# Antibody swaps against a DUF2187 domain-containing protein

The target is a DUF2187 domain-containing protein from Lactobacillaceae: MAELHVGDVVTAKKFGPFEHDFGGELEKVYENSALVLIDDYNDGDSMTVSEMNRRAVVKNDDITVIKAAPVPEPDPEEETDEDDDKK

The starting antibody Fv, numbered sequentially along each chain: VH: QVQLVQSGAEVKKPGASVKVSCKASGYTSKSGSINWVRQAPRQGLEWMGMIYLNSGRTRYAQKFKDRVTMTRDTSTSTVYMELSSLRSEDTAVYYCARNTWTPEGLRMDYWGQGTLVTVSS VL: DIVMTQTPLSLSVTPGQPASISCRSSESLVLSNGNTALYWYLHKPGQPPQLLIYLASNRFSGVPDRFSGSGSGTDFTLKISRVEAEDVGVYYCMQDFHYIGTFGGGTKVEIK

Predicted complex (target, then binder):
């Protein structure tokens, strides 16, 4: 069972409004799905990608990792206001 | 299968800019990312940055981030690398190289023929 | 950026003899899935670089089996079991661990 990690570069099977498979980088990992920040998509899906703000939640079974993320660093000390300042 | 054809050699003066093109063709030419790698005379290979063909999102090496701009034209499957504020040490052969998106990972498996950029006063 | 250090700088080899090239990274290249973000390229003058080894130990398609890559963490080795005239050129290790690539300084391989 391959585990998904934030930062993995992946391909995802099409679903919903997507007419073609697409690809990108995992922004969040959930129990049974992950949030893909979309970088690679068919031109025919450009409107869909724009409407979804370049993001899609995809089931784990529909994700293929093509480059695994670096070893996750501890993520605790990004409590600075930088992320809260309208980012 | 995949072919990358780069624009021709350029001669520039210090302070100018250069824009090198890289056109991809082949069965899967519309997906993936393009890297730019250069080699100055008697120097090693130097990675400059990359761009995703469809999203246009970029990653640049720290050394070049203030002077390089990578763009693409998805209708022609062409990527451009523009390097500004040229110096004599920017004289180099500039290569584009494609990362093939496969389950076995990303790697620069297809390379263009190289473009010589000469910066001389 | 991760620094990649190669040794030796150059290597003069009798045809048919083995060659070994070392590469060391300034930090571990082990990815979250256990793969290693390390690659080997050969650059012959007048040609673009060519990929030899990806993910530390996998030969790229068409690369002769006399080439092998090994190593873990920060220490990596490319071996050529029997050097041939066509193997002349400069060999580079390269990493893309944080998505920002860096090359080693290169190892020139020549025939005696």
């Amino acid at each position: 069972m391959a585990e998904l990690h934030v930062g993995d570069v992946v391909t995802a099977k099409k679903f919903g409004p997507f007419e073609h498979d697409f690809g990108g980088e995992l922004e969040k990992v959930y129990e049974n799905s992950a949030l893909v920040l979309i970088d690679d998509y068919n031109d025919g899906d450009s409107m869909t990608v724009s409407e979804m703000n370049r993001r899609a939640v995809v089931k784990n079974d529909d994700i293929t990792v093509i480059k695994a993320a670096p070893v996750p660093e501890p993520d605790p000390e990004e409590e600075t206001d930088e992320d809260d300042d309208k980012k | 299968q995949v072919q990358l054809v780069q624009s021709g050699a350029e001669v520039k003066k210090p302070g100018a800019s250069v824009k090198v093109s890289c056109k991809a063709s082949g069965y899967t030419s519309k997906s993936g990312s393009i890297n730019w790698v250069r080699q100055a005379p008697r120097q090693g290979l130097e990675w400059m940055g990359m761009i995703y063909l469809n999203s246009g999102r970029t990653r640049y090496a720290q050394k070049f981030k203030d002077r390089v701009t990578m763009t693409r034209d998805t209708s022609t499957s062409t990527v451009y690398m523009e390097l500004s504020s040229l110096r004599s040490e920017d004289t180099a052969v500039y290569y584009c190289a494609r990362n093939t998106w496969t389950p076995e990972g990303l790697r620069m498996d297809y390379w263009g023929q190289g473009t010589l950029v000469t910066v001389s006063s | 950026d991760i620094v990649m250090t190669q040794t030796p700088l150059s290597l003069s080899v009798t045809p048919g003899q083995p060659a070994s090239i070392s590469c060391r990274s300034s930090e571990s290249l082990v990815l979250s899935n256990g793969n290693t973000a390390l690659y080997w390229y050969l650059h012959k003058p007048g040609q673009p670089p060519q990929l030899l080894i990806y993910l530390a130990s996998n030969r790229f398609s068409g690369v002769p089996d006399r080439f092998s890559g090994s190593g873990s963490g920060t220490d990596f080795t490319l071996k050529i079991s029997r050097v041939e005239a066509e193997d002349v050129g400069v060999y580079y290790c390269m990493q893309d661990f944080h998505y920002i690539g860096t090359f080693g300084g290169g190892t020139k391989v020549e025939i005696k």

All structures and outcomes here are computed predictions, and none has been confirmed by experiment.

## Design 1: VH Y52I

True or false: VH Y52I is predicted to bind the target better than the starting design. False, it is predicted to do far worse.

In CDR-H2, Y52 rests against target D39. With isoleucine there, the antibody cannot be placed reliably on the target, so there are no new contacts to compare. A short, branched side chain probably cannot replace the broad face of the ring. The start remains the running best.

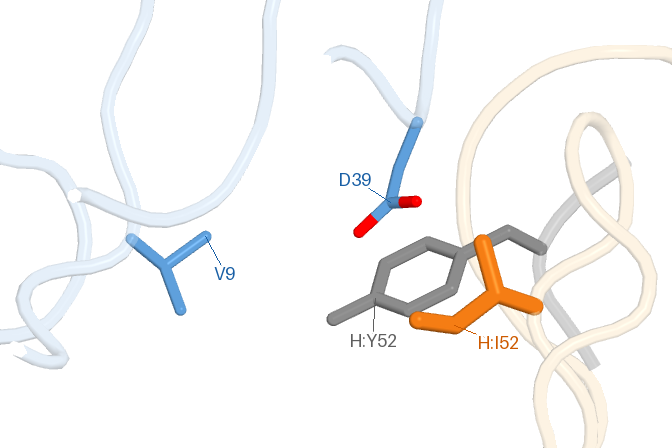
VH Y52I with target V9 and D39, showing the old side chain in gray, the new one in orange and target residues in blue. The close-ups each come from a single predicted structure, whose polar contacts are dashed; the text goes by what most predictions agree on, which may be fewer bonds.

## Design 2: VL I100P

Any binding penalty from VL I100P? None; the prediction is a large bonus.

Neither residue at this CDR-L3 position touches the target consistently, and neighbouring VL Y99 loses its contact with target P70, so the contacts do not explain the gain. Proline restricts the backbone and may hold the loop in a useful shape. This design becomes the running best.

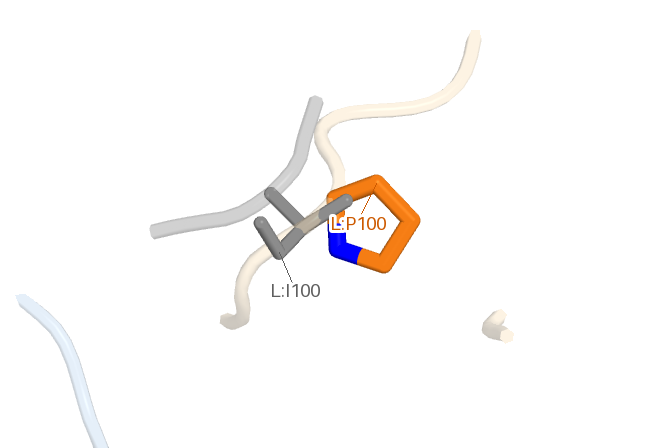
VL I100P, with the old binder overlaid on the new pose and no target residue near enough to draw.

## Design 3: VH K30V

Gain, loss or no change from VH K30V? Essentially no change in predicted binding.

K30 in CDR-H1 lies against target D43, whereas the shorter valine makes no lasting contact. That contact appears to be dispensable, and the swap is not kept.

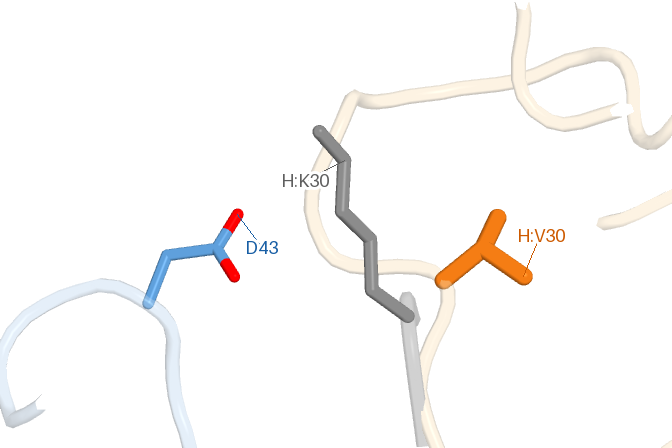
VH K30V with target D43.

## Design 4: VL H98M

How does VL H98M compare with the running best in predicted affinity? It matches it closely.

H98 in CDR-L3 sits against target P70, while the flexible methionine settles on target A68. One modest contact with this target loop seems to replace another. Histidine stays.

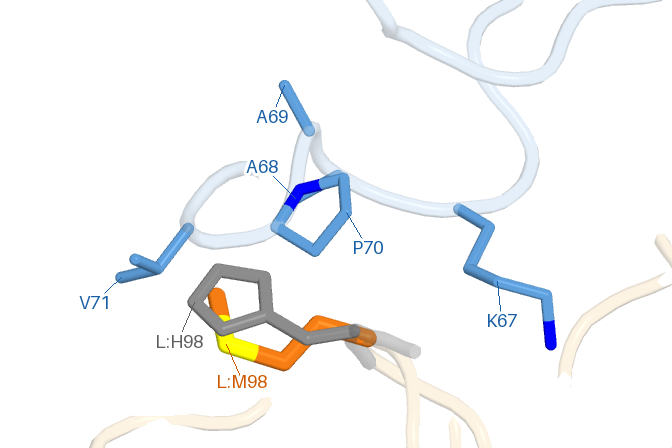
VL H98M with target K67, A68, A69, P70 and V71.

## Design 5: VH K30T

Would you expect VH K30T to destabilise the complex? No, its predicted stability stays about the same.

Where lysine leans on target D43, threonine hydrogen-bonds to it through both backbone and side chain. Exposed hydrogen bonds compete with water, which may be why they add little. Lysine, valine and threonine fare alike, and the running best keeps K30.

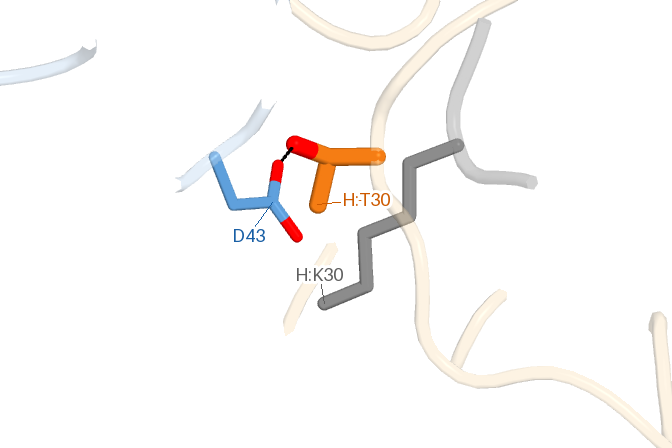
VH K30T with target D43.

## Design 6: VL Y99P

Compared with the running best, does VL Y99P improve binding? No, predicted binding declines.

Y99 in CDR-L3 lies against target K67. Proline touches both K67 and target P70, but reaching another residue does not make a better design. Losing the aromatic ring, or placing a second proline beside VL P100, may be the cost. The swap is dropped.

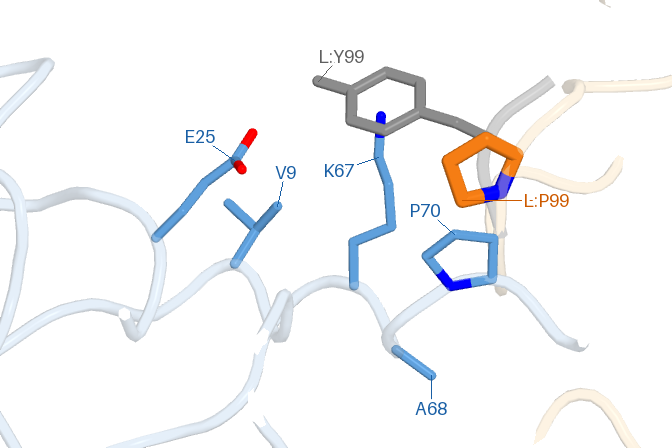
VL Y99P with target V9, E25, K67, A68 and P70.

## Design 7: VH N99E

True or false: VH N99E would outperform the running best in binding the target. True, it is predicted to do so.

N99 in CDR-H3 has no consistent target contact. Glutamate, longer and negatively charged, forms a salt bridge with target K67, and VL D96 also comes to rest against that lysine. The added charge pairing is the likely source of the gain. The running best now carries VH N99E and VL I100P.

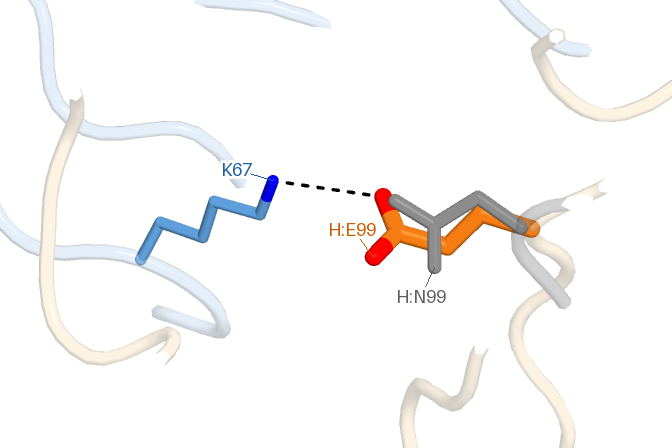
VH N99E with target K67.

## Design 8: VL L31Y

Any binding penalty from VL L31Y? Yes, a large one is predicted.

L31 in CDR-L1 nestles against target I66 and K67. Tyrosine keeps both contacts and adds a hydrogen bond to the I66 backbone, so the contacts alone do not account for the drop. The larger, rigid ring may fit poorly in a space suited to leucine, which stays.

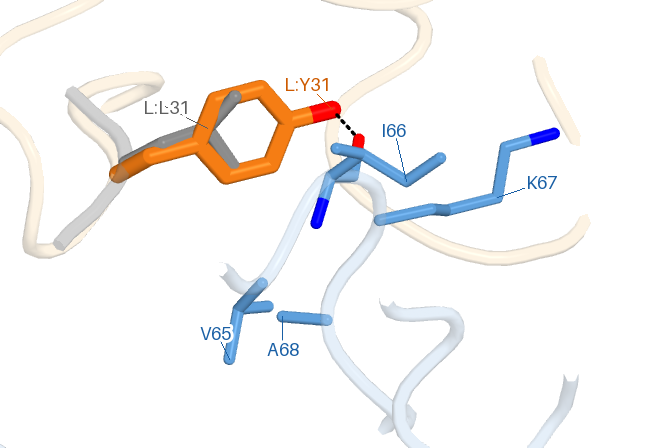
VL L31Y with target V65, I66, K67 and A68.

## Design 9: VL F97L

Gain, loss or no change from VL F97L? A loss in predicted binding.

F97 in CDR-L3 presses on target A68 and shares a backbone hydrogen bond with it. Leucine keeps only the bond, and the antibody shifts on the target. VH K30, G32 and N54 lose their respective links to target D43, D40 and the Y41 backbone, while VH S31 and G32 make new ones along target D39 to Y41. The ring may therefore help position the whole Fv. Phenylalanine is retained.

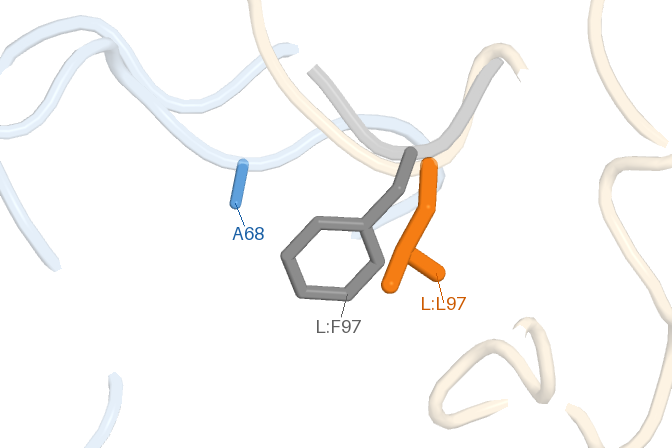
VL F97L with target A68.

## Design 10: VL Y99D

How does VL Y99D compare with the running best in predicted affinity? It falls short.

In the running best, Y99 both touches and hydrogen-bonds to target K67. Aspartate forms a salt bridge with that lysine, but VH E99 loses its own. VH R59 also loses its bridge to target E25 and ends up near the like charge of K67. The new acid seems to disrupt existing pairs, and the losses with both proline and aspartate suggest that the ring itself matters. Tyrosine stays.

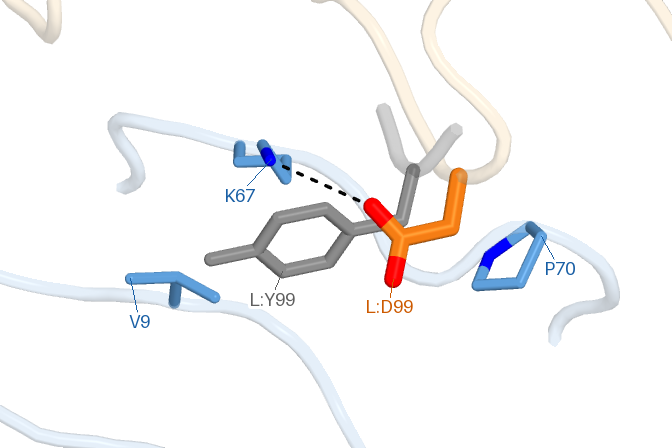
VL Y99D with target V9, K67 and P70.

## Design 11: VL D96I

Would you expect VL D96I to destabilise the complex? Yes, the complex is predicted to be less stable.

D96 in CDR-L3 lies against target K67 and forms a salt bridge with it. Isoleucine still touches the lysine but cannot pair with its charge. Other contacts rearrange: VH W101 trades target T11 and D21 for V9, VL H98 leaves target P70, and VH Y52 and K65 gain polar links to target E25 and E73. These apparently do not make up for the lost bridge, and the swap is dropped.

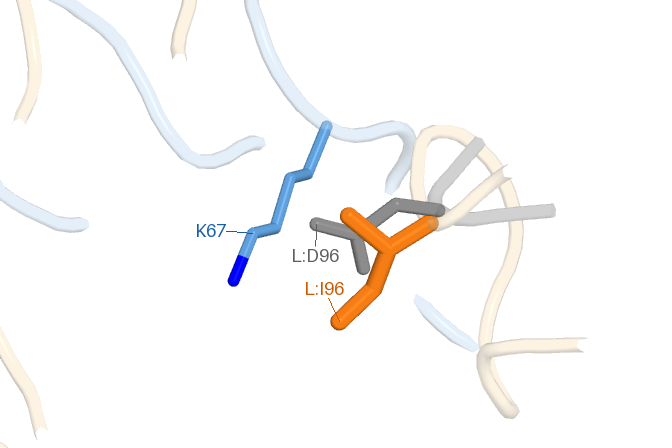
VL D96I with target K67.

## Design 12: VL G101L

Compared with the running best, does VL G101L improve binding? Yes, predicted binding improves.

G101 in CDR-L3 makes no regular target contact, and leucine only grazes target K67. Meanwhile, VH W101 gains contact with target I66, and VL D96 no longer presses on K67, though their salt bridge remains. The benefit may be indirect, with leucine filling space or steadying nearby loops. The swap joins the running best.

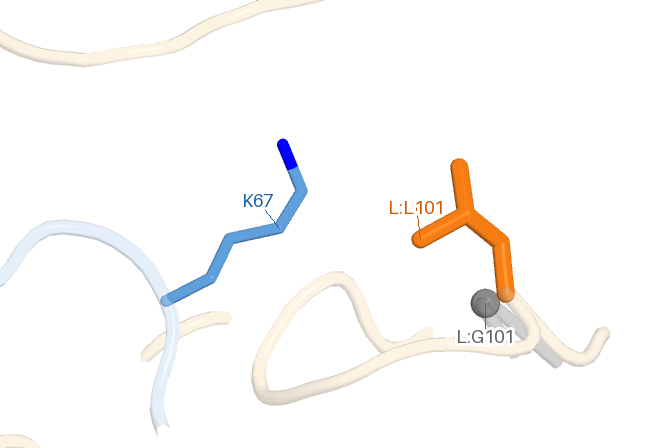
VL G101L with target K67.

## Design 13: VH M108I

True or false: VH M108I would outperform the running best in binding the target. False, the two are predicted to roughly tie.

Neither side chain at this CDR-H3 position holds a contact with the target, and the loop seems to tolerate either hydrophobic residue. Methionine stays.

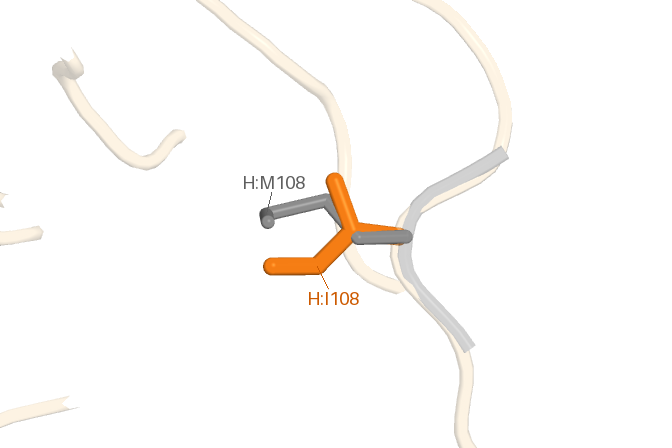
VH M108I, with no target residue near enough to draw.

## Design 14: VH E99D

Any binding penalty from VH E99D? Yes, a penalty is predicted.

Aspartate keeps the charge but is one carbon shorter. The salt bridge to target K67 disappears, as does the contact between VH L106 and that lysine. Since the similarly short asparagine also trails glutamate, reach appears to be essential here. Glutamate is retained.

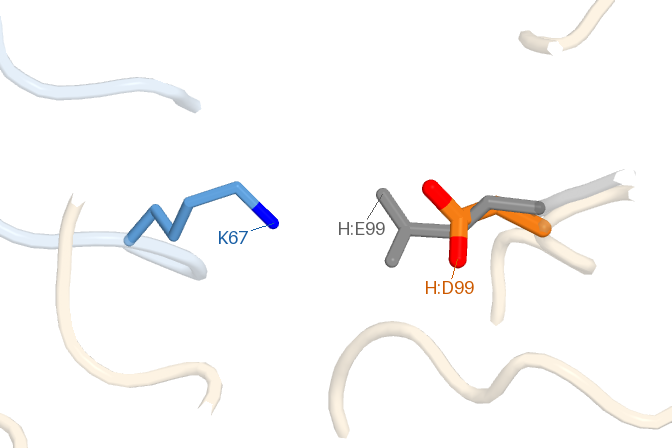
VH E99D with target K67.

## Design 15: VL H98E

Gain, loss or no change from VL H98E? No appreciable change in predicted binding.

Glutamate rests against target P70 as histidine does, and forms no salt bridge. With histidine, methionine and glutamate performing alike, this position seems to care little about charge. The running best is unchanged.

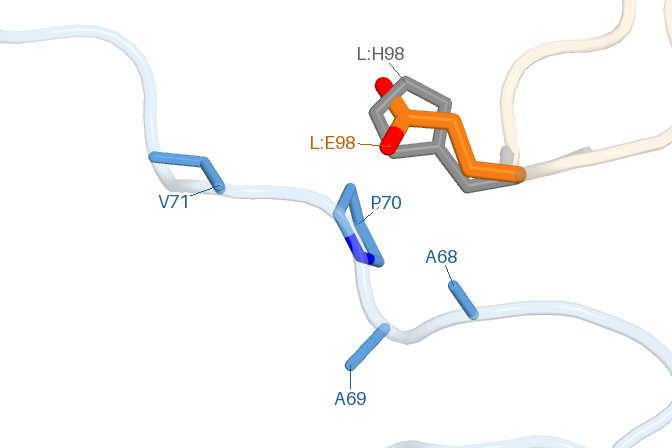
VL H98E with target A68, A69, P70 and V71.

## What this target wants from a binder

The best overall is design 12, which combines VH N99E with VL I100P/G101L and is predicted to bind far better than the start.

Its sequence: VH: QVQLVQSGAEVKKPGASVKVSCKASGYTSKSGSINWVRQAPRQGLEWMGMIYLNSGRTRYAQKFKDRVTMTRDTSTSTVYMELSSLRSEDTAVYYCARETWTPEGLRMDYWGQGTLVTVSS VL: DIVMTQTPLSLSVTPGQPASISCRSSESLVLSNGNTALYWYLHKPGQPPQLLIYLASNRFSGVPDRFSGSGSGTDFTLKISRVEAEDVGVYYCMQDFHYPLTFGGGTKVEIK

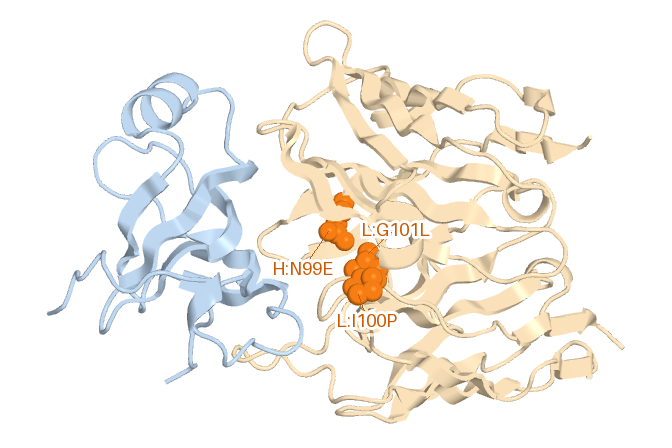
The whole final complex, with the target in pale blue, the binder in pale orange and side chains that differ from the start as orange spheres.

The predictions favor a binder that surrounds target K67 with well-placed acids and close packing. Glutamate at VH 99 and aspartate at VL 96 supply the charge, while leucine at VL 31, phenylalanine at VL 97 and tyrosine at VL 99 fit against target I66 to A68. Proline at VL 100 and leucine at VL 101 help with little or no direct contact, perhaps by shaping CDR-L3.

At target D39 and D40, the predictions favor tyrosine at VH 52. The modelled interface also includes salt bridges from VH R57 and R59 to the target's acids and hydrophobic contacts from VH W101 and L106, although no swap tests these. VH 30, VH 108 and VL 98 tolerate the alternatives tried.

The predictions argue against replacing the rings at VH 52, VL 97 and VL 99, enlarging VL 31 to tyrosine, shortening the acid at VH 99 or removing the one at VL 96. An extra acid at VL 99 is also best avoided, since its modelled salt bridge comes at the expense of existing ones.